Mutations in a minibinder against a Ktedonobacteria isochorismatase hydrolase

The binder covers a surface made mainly of two proline-bearing loops and the helical residues beside them, on an isochorismatase hydrolase from Ktedonobacteria. All structures and changes in binding described here come from computation, not from measurement.

Target sequence, possibly one domain of the protein: MSKQTALIVVDVQVALFKVPGRPTYREEELLANIAHLLEQARASGTPVIYIQHQEQAPSSLVPGTRGWRIHPSITPLEGEMIIPKRSPDAFLATTLDEELQARQITHLVITGCRTDFCVDTTCRAAISHGYDVTLVGDAHSTIDRVVLNAEQIVAHHNATLNGFGSPEHTITVKPTSEVAFA

Starting binder, 71 residues: MDYGFDFDKLTIEEKAIVSLMYGQGAKRLIRKLLKTEEERKEFIRLAHALAKKYDVPFDITEETLNKKFPR

Folding the sequences together gives this model.
């Protein structure tokens, strides 16, 4: 009933932009759109939650290393929550659901990487956990894959996830320019 | 645009290293490439070379590789 929103920034970390021969699709626009959403969320007092993926060595995502760090163009402010995860699902074995419940959050604005992995999984898991979702259609991205290129993957996910849900909760896809906080 | 190499032309070993860099599975393939001490040393040498060539911040040592893929 009452809509309380959080902005979720999934896995926007240095290593994910350094895949040899596989550039992140529209990287500059992606980072600019996320920075804009951060500015809007902060100005409205909307909670910002970063999800930060981590792996044990050997990996490019080992905690404390350069690759694991949140991308410098979207550095968290002091006091903003950073939730570590070890799977594509930002809810699985993390404190995300508990922190959202504690803040009476009912709606998630989801951004980040990768469209076809952690973003996909987290959007769908959020519905199962009882949240409504706005997926920001130009604020998630990925790399080229074997069957589909990154542009096709982004477009496919935007089309497929728009309207995805249960009888009570839905994913809506909107561009950055149409996302409103408060 | 060409970003410096063609992923589809990587050797089996190089593909395994890239998979490990980003946590994308392939443990069974990787394990098959690490059966001997010489194979493990070569894997690490190639991993450091690939990481240096493409400025990938990849944390790998003999200790961490052996812990993840014990003999």
């Amino acid at each position: 009933m009452s809509k309380q929103t959080a902005l979720i920034v999934v896995d926007v970390q240095v290593a994910l932009f350094k895949v040899p021969g596989r550039p992140t699709y529209r990287e500059e626009e992606l980072l600019a759109n996320i920075a804009h959403l951060l500015e809007q969320a902060r100005a409205s007092g909307t909670p910002v939650i970063y999800i930060q993926h981590q792996e044990q060595a050997p990996s490019s995502l080992v905690p404390g290393t350069r690759g694991w760090r949140i991308h410098p163009s979207i550095t968290p402010l002091e006091g903003e929550m950073i939730i570590p995860k070890r799977s594509p699902d930002a809810f699985l074995a993390t404190t995300l659901d508990e922190e959202l419940q504690a803040r009476q959050i009912t709606h998630l604005v989801i951004t980040g990487c990768r469209t076809d992995f952690c973003v996909d999984t987290t959007c769908r898991a959020a519905i199962s956990h009882g949240y409504d979702v706005t997926l920001v259609g130009d604020a998630h991205s990925t790399i080229d894959r074997v069957v589909l290129n990154a542009e096709q993957i982004v477009a496919h996910h935007n089309a497929t996830l728009n309207g995805f849900g249960s009888p009570e909760h839905t994913i809506t896809v909107k561009p950055t320019s149409e996302v409103a906080f408060a | 645009m060409d970003y410096g190499f063609d992923f589809d032309k990587l050797t089996i070993e190089e593909k395994a290293i890239v998979s490990l860099m980003y946590g994308q599975g392939a443990k069974r393939l990787i394990r098959k490439l690490l059966k001997t001490e010489e194979e493990r040393k070569e894997f690490i040498r190639l991993a450091h070379a690939l990481a240096k060539k493409y400025d990938v911040p990849f944390d790998i040592t003999e200790e961490t590789l052996n812990k993840k893929f014990p003999r």

One target loop runs from Val19 to Arg22, following the helical Ala15, Leu16 and Lys18. The other includes Ala57 to Val62, with the helical Arg66 and Gly67 nearby. Each candidate is made from the best design so far, called the template, and compared with it. Mutations are always in the binder.

1. The predicted affinity conferred by Pro57Ser+Leu65Val trails that of the template. Binder loop residue Pro57 rests against the target's Arg66 and Gly67, whereas serine gives up that packing and makes a backbone hydrogen bond to target Ser60. Binder Asp59 also loses its backbone pairing with target Ser59. Position 65, in helix 4, only grazes target Pro58 with either side chain. Losing the rigid proline may unsettle the loop, though the two mutations are not separated.

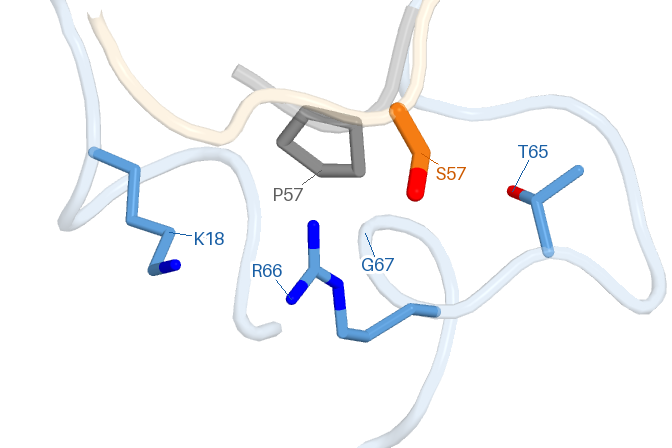
Pro57Ser beside target Lys18, Thr65, Arg66 and Gly67, with the old side chain gray, the new one orange and target residues blue. In every panel, a dashed line is a polar contact in that particular model; a bond that most other predictions lack is treated as absent in the text.

2. At a first look, Tyr54Leu+Pro57Tyr seems to hurt predicted binding. In the template, binder Tyr54 of helix 3 lies against target Pro20, and Pro57 against target Arg66 and Gly67. The candidate has no reliable pose, so its contacts are unknown. Proline is again replaced, but either mutation could be responsible.

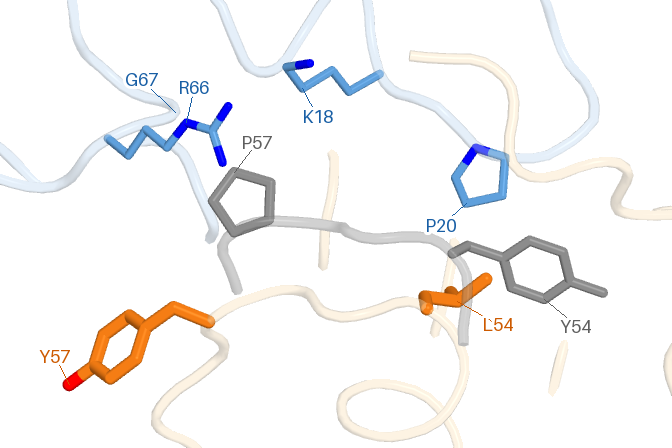
Pro57Tyr and Tyr54Leu with target Lys18, Pro20, Arg66 and Gly67.

3. Ile60Gln+Thr64Ile leaves the binder's modelled hold on the target far looser than the template's. Binder Ile60, in the loop before helix 4, contacts target Pro58, while Thr64 in that helix contacts target Ala57. No dependable complex emerges for the candidate. A polar glutamine may be a poor partner for the proline ring, although the second mutation clouds that reading.

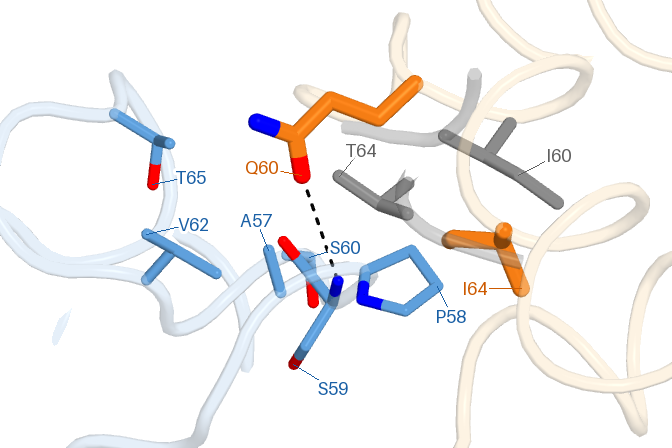
Ile60Gln and Thr64Ile with target Ala57, Pro58, Ser59, Ser60, Val62 and Thr65.

4. Applied to this binder, Leu10Tyr+Tyr54Asn is predicted to benefit binding. Binder loop residue Leu10 has no steady contact with the target, but tyrosine reaches Pro20 and hydrogen-bonds to the backbone of Gly21. The smaller Asn54 still touches target Pro20, as Tyr54 does. Tyrosine suits such a site, offering a flat ring to the proline and a hydroxyl to exposed backbone. That is a plausible source of the gain, but neither mutation is tried alone. Both carry forward in the new template.

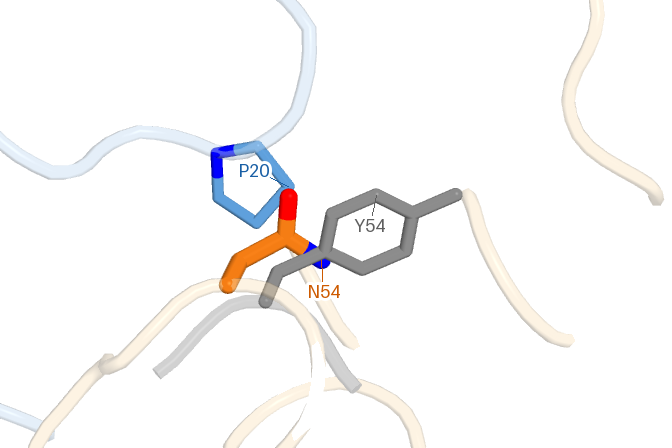
Tyr54Asn beside target Pro20.

5. With Leu20Ile, the candidate roughly matches the template in predicted binding. Leucine and isoleucine at this helix 1 position both sit against target Pro58. They are equally large and nonpolar, which fits the unchanged contact. The template keeps Leu20.

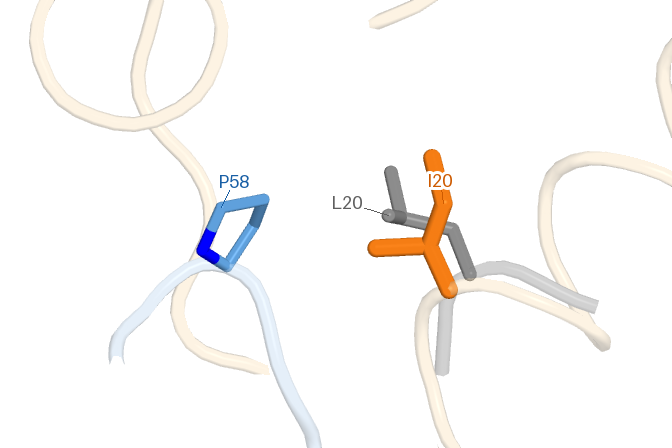
Leu20Ile beside target Pro58.

6. The computed affinity with Phe5Asn+Tyr22Trp about equals that of the template. Binder Tyr22, in helix 1, nestles against target Ala15, Leu16 and Val19 and hydrogen-bonds to the backbones of Ala15 and Lys18. Tryptophan loses those bonds and, of those partners, keeps only Val19, but reaches target Arg114 and Ile143. Binder loop position 5 is marginal with either residue, and Phe7 gains contact with target Gly21. The gains may offset the losses, and neither mutation is kept.

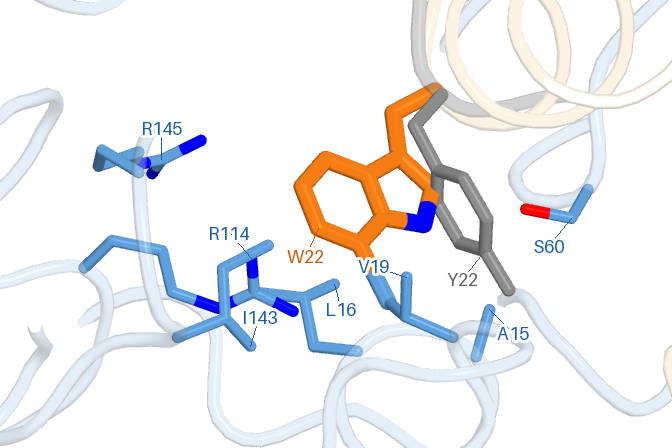
Tyr22Trp with target Ala15, Leu16, Val19, Ser60, Arg114, Ile143 and Arg145.

7. Ile60Arg appears to hurt predicted binding severely. It replaces a compact hydrocarbon lying on target Pro58 with a long, charged side chain, and the binder can no longer be placed with confidence. As a single mutation, it supports the inference from candidate 3 that this position needs a nonpolar residue.

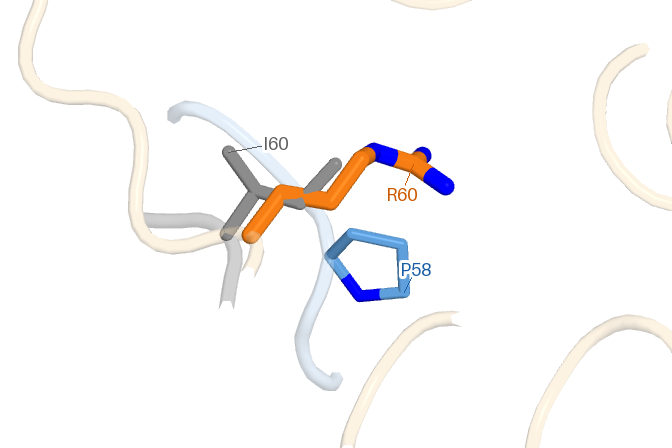
Ile60Arg beside target Pro58.

8. Pro57Phe+Leu65Pro leaves the predicted grip on the target much weaker. No trustworthy pose remains to show what replaces the contact of binder Pro57 with target Arg66 and Gly67. Binder Leu65 scarcely meets the target, but proline there could disrupt helix 4. Serine, tyrosine and phenylalanine at 57 have all accompanied losses, each with a second mutation, so the case for Pro57 is suggestive only.

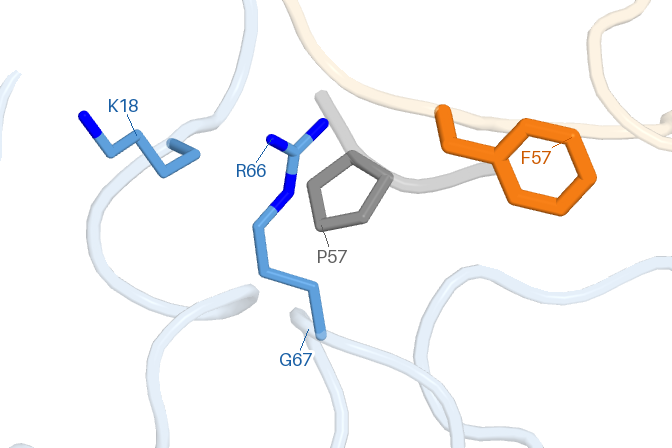
Pro57Phe with target Lys18, Arg66 and Gly67.

9. In this binder, Leu20Met+Lys68Leu is predicted to be strongly detrimental to binding. Binder Leu20 and Lys68, from helices 1 and 4, both lean on target Pro58 in the template, and the candidate's placement is uncertain. Both replacements are nonpolar, so hydrophobicity alone does not seem to satisfy this site. Which mutation does the damage is unresolved.

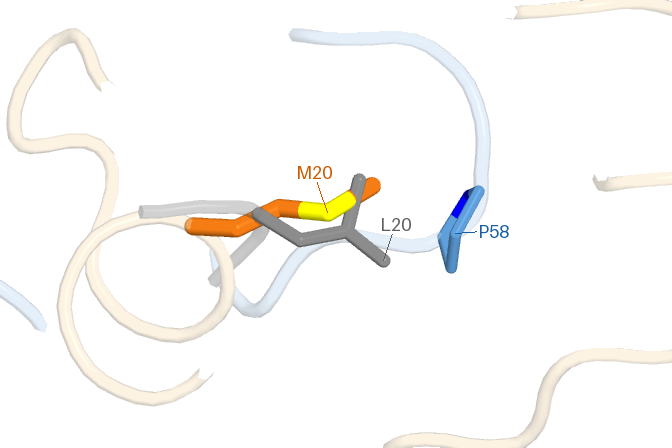
Leu20Met beside target Pro58.

10. With Asp59His, the candidate falls far short of the template in computed binding. Binder loop residue Asp59 pairs its backbone with that of target Ser59. Histidine loses this hydrogen bond and only brushes target Pro58. Binder Asp55 also loses a backbone hydrogen bond to target Arg66, while Phe58 gains contact with target Ser60. Since a side-chain change removes backbone bonds, the aspartate may help set the shape of the loop.

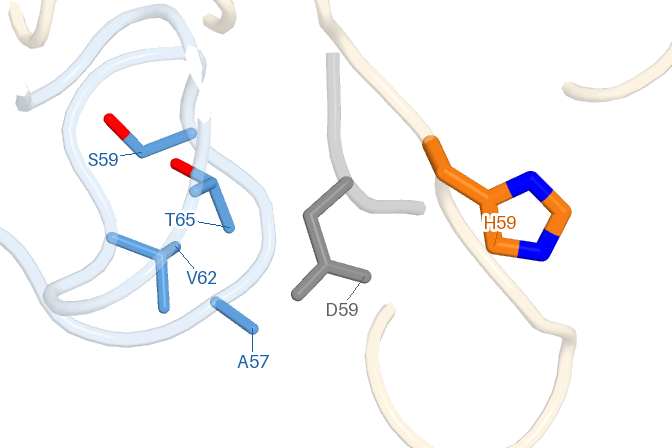
Asp59His with target Ala57, Ser59, Val62 and Thr65.

11. The expected affinity with Leu20Tyr lies far below the template's. Leucine fits against target Pro58, while the tyrosine candidate yields no credible binding geometry. Given that isoleucine is tolerated, the likely problem is that a large ring with a polar tip does not fit a space suited to a branched aliphatic side chain.

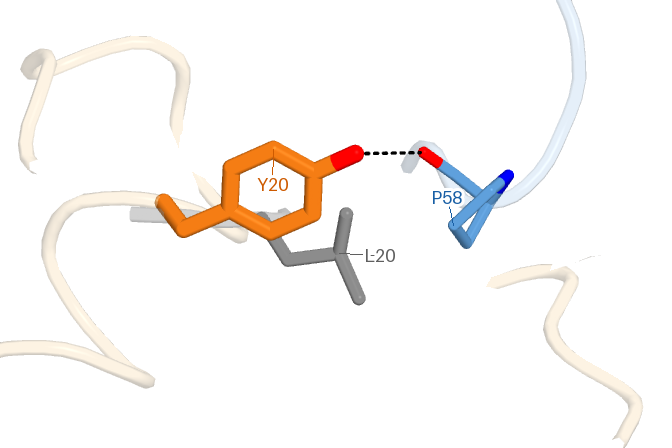
Leu20Tyr beside target Pro58.

12. Asp55Tyr looks very harmful to predicted binding. Binder loop residue Asp55 forms salt bridges with target Lys18 and Arg66, along with a backbone hydrogen bond to Arg66. The tyrosine version cannot be positioned reliably. A neutral, bulky ring cannot complement those positive charges, which probably explains the loss.

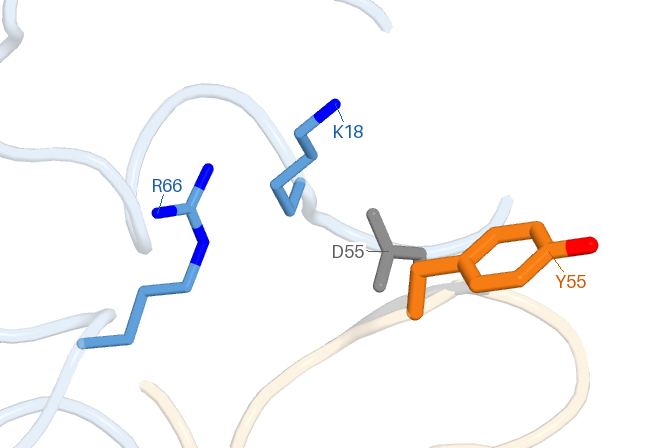
Asp55Tyr with target Lys18 and Arg66.

13. Phe5Gln+Val18Phe makes the modelled hold on the target far looser. Binder Val18, in helix 1, touches target Pro20, whereas Phe5 only skims target Arg145 and Val146. The candidate's pose is unresolved. Crowding by Phe18 is the more likely cause, since candidate 6 carries a similar amide at position 5 without a net loss, but this is not isolated.

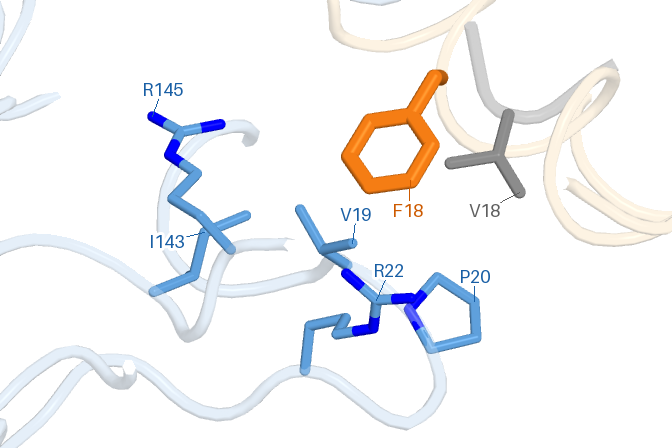
Val18Phe with target Val19, Pro20, Arg22, Ile143 and Arg145.

14. Applied to the template, Phe5Tyr+Phe7Tyr is predicted to help binding. Binder loop residue Phe7 just reaches target Arg22, while Tyr7 settles against both Gly21 and Arg22. Tyr5 has no steady target contact. Elsewhere, binder Tyr22 meets target Ser60, binder Val56 meets target Ala15, and a backbone hydrogen bond to target Ser60 is gained at binder Pro57 and lost at Met21. The contacts point toward Tyr7, whose hydroxyl may suit this polar edge, though credit belongs to the pair. Both enter the template.

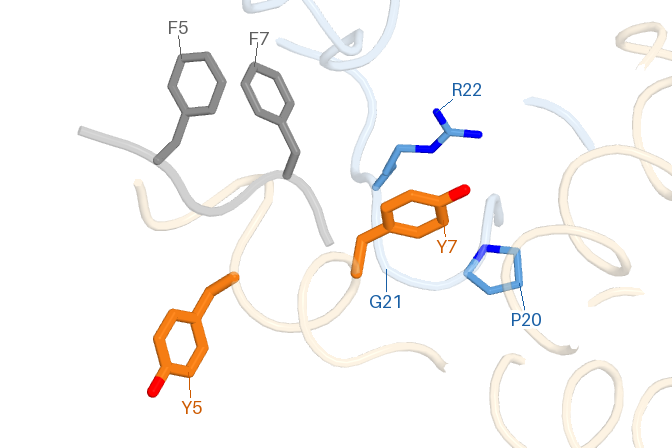
Phe7Tyr and Phe5Tyr with target Pro20, Gly21 and Arg22, the old binder laid onto the new pose.

15. With Leu20Ile, the candidate outperforms the template in predicted binding. Isoleucine lies on target Pro58 just as leucine does, and the only other change is that binder Tyr22 loses its contact with target Ser60. These contacts do not explain the gain. The same mutation is neutral in candidate 5, so its value may depend on the tyrosines since added at 5 and 7. Ile20 carries forward.

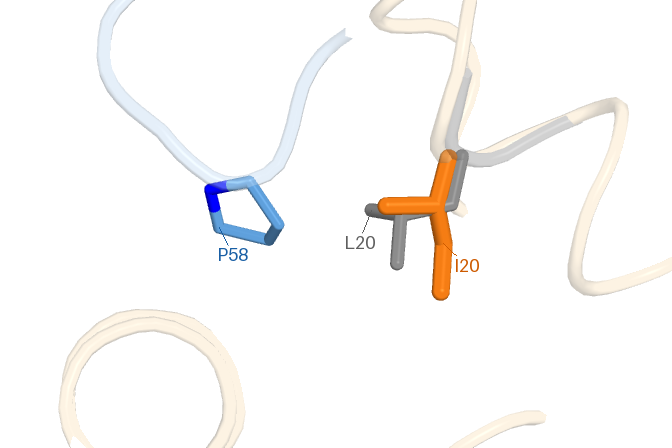
Leu20Ile next to target Pro58.

16. The predicted affinity conferred by Asp6Asn+Asp55Tyr is far lower than the template's. Binder loop residue Asp6 hardly contacts target Gly21, whereas Asp55 still bridges target Lys18 and Arg66. No convincing complex is obtained. Asp55Tyr alone causes a large predicted loss in candidate 12, so it probably accounts for this one, and little is learned about Asn6.

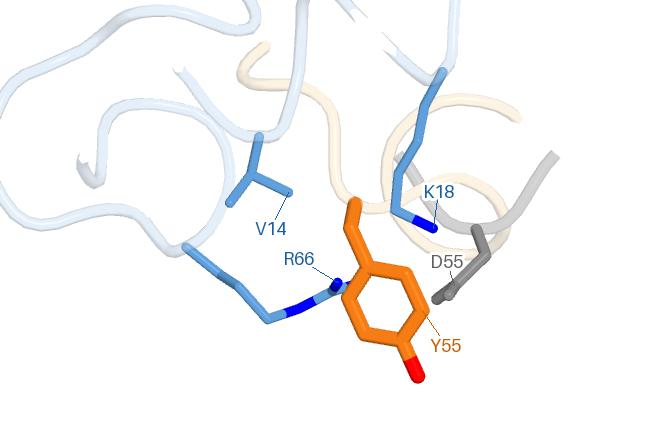
Asp55Tyr with target Val14, Lys18 and Arg66, the variant laid onto the earlier design's pose.

17. Asp59Asn seems to damage computed binding badly. In this template, binder Asp59 sits against target Ala57 and Val62 as well as pairing with the Ser59 backbone. Asparagine is almost the same size, yet leaves no well-defined pose. Together with the histidine result, this suggests that the carboxylate itself matters, although no salt bridge is seen to explain why.

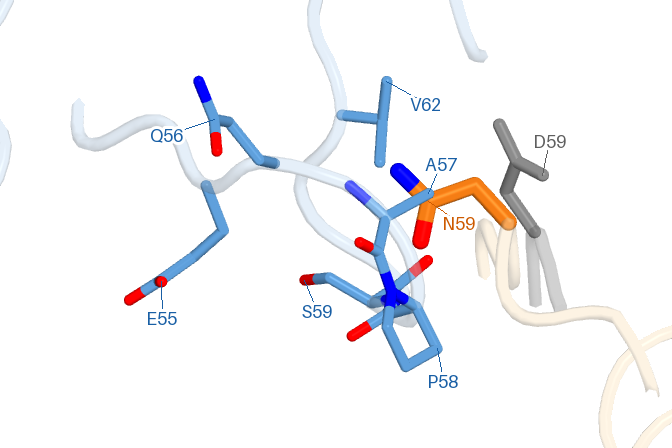
Asp59Asn with target Glu55, Gln56, Ala57, Pro58, Ser59 and Val62, the variant laid onto the earlier design's pose.

18. Thr64Ile leaves the binder's predicted hold much looser than the template's. Isoleucine keeps threonine's contact with target Ala57 and adds Pro58, while binder Met21 and Tyr22 gain contacts with target Ser60. However, binder Val56 leaves target Ala15, Pro57 loses its backbone bond to target Ser60, and Asp59 leaves target Ala57. The extra bulk or the missing hydroxyl may shift this binder loop. The result also means that the loss in candidate 3 cannot be assigned to Ile60Gln alone.

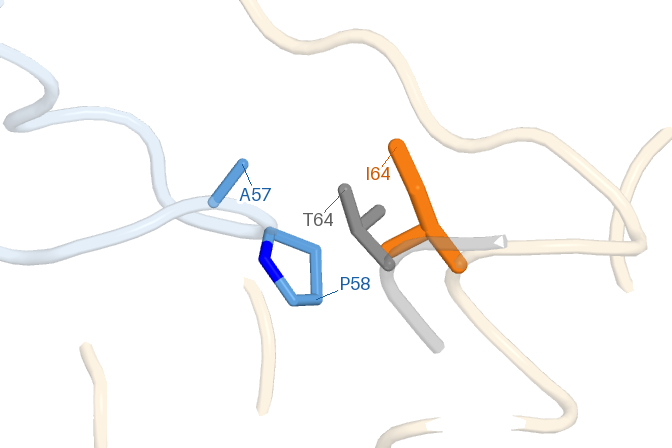
Thr64Ile with target Ala57 and Pro58.

The best design overall is candidate 15, which differs from the start by Phe5Tyr+Phe7Tyr+Leu10Tyr+Leu20Ile+Tyr54Asn. It is predicted to bind far better than the starting binder, and its modelled interface is a confident one.

Final binder: MDYGYDYDKYTIEEKAIVSIMYGQGAKRLIRKLLKTEEERKEFIRLAHALAKKNDVPFDITEETLNKKFPR

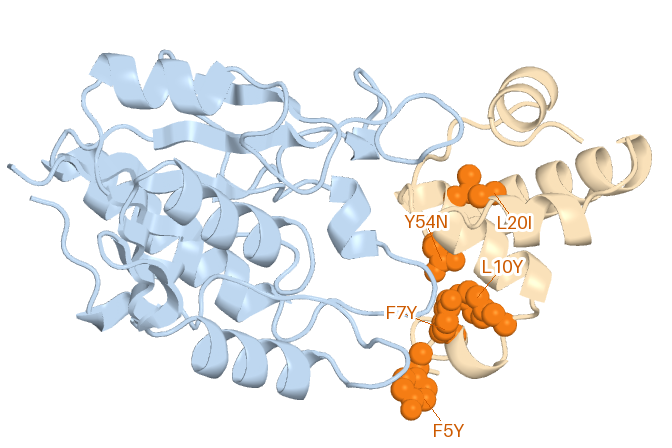
The whole final complex, with the target pale blue, the binder pale orange and side chains that differ from the start as orange spheres.

The predictions favor a binder that encloses both target prolines and supplies a negative charge to the basic residues between the loops. Around target Pro20, Gly21 and Arg22, they favor tyrosines at binder positions 7 and 10, each introduced as part of a pair, with Val18, Met21, Leu50, Asn54 and Val56 also surrounding the proline. Binder Tyr22 covers target Ala15, Leu16 and Val19, and tryptophan there brings no net gain alongside Asn5.

Around target Pro58, the predictions favor branched aliphatic side chains at binder positions 20 and 60, with isoleucine at both, joined by Phe58 and Lys68. Binder Thr64 suits target Ala57. The binder loop does best with Asp55 facing target Lys18 and Arg66, Pro57 against Arg66, and Asp59 holding its backbone to target Ser59.

The clearest mutations to avoid, each a large predicted loss by itself, are Leu20Tyr, Asp55Tyr, Asp59His, Asp59Asn, Ile60Arg and Thr64Ile. Replacing Pro57, enlarging Val18, putting proline in helix 4 and combining Met20 with Leu68 are also disfavored, though only on evidence from paired mutations.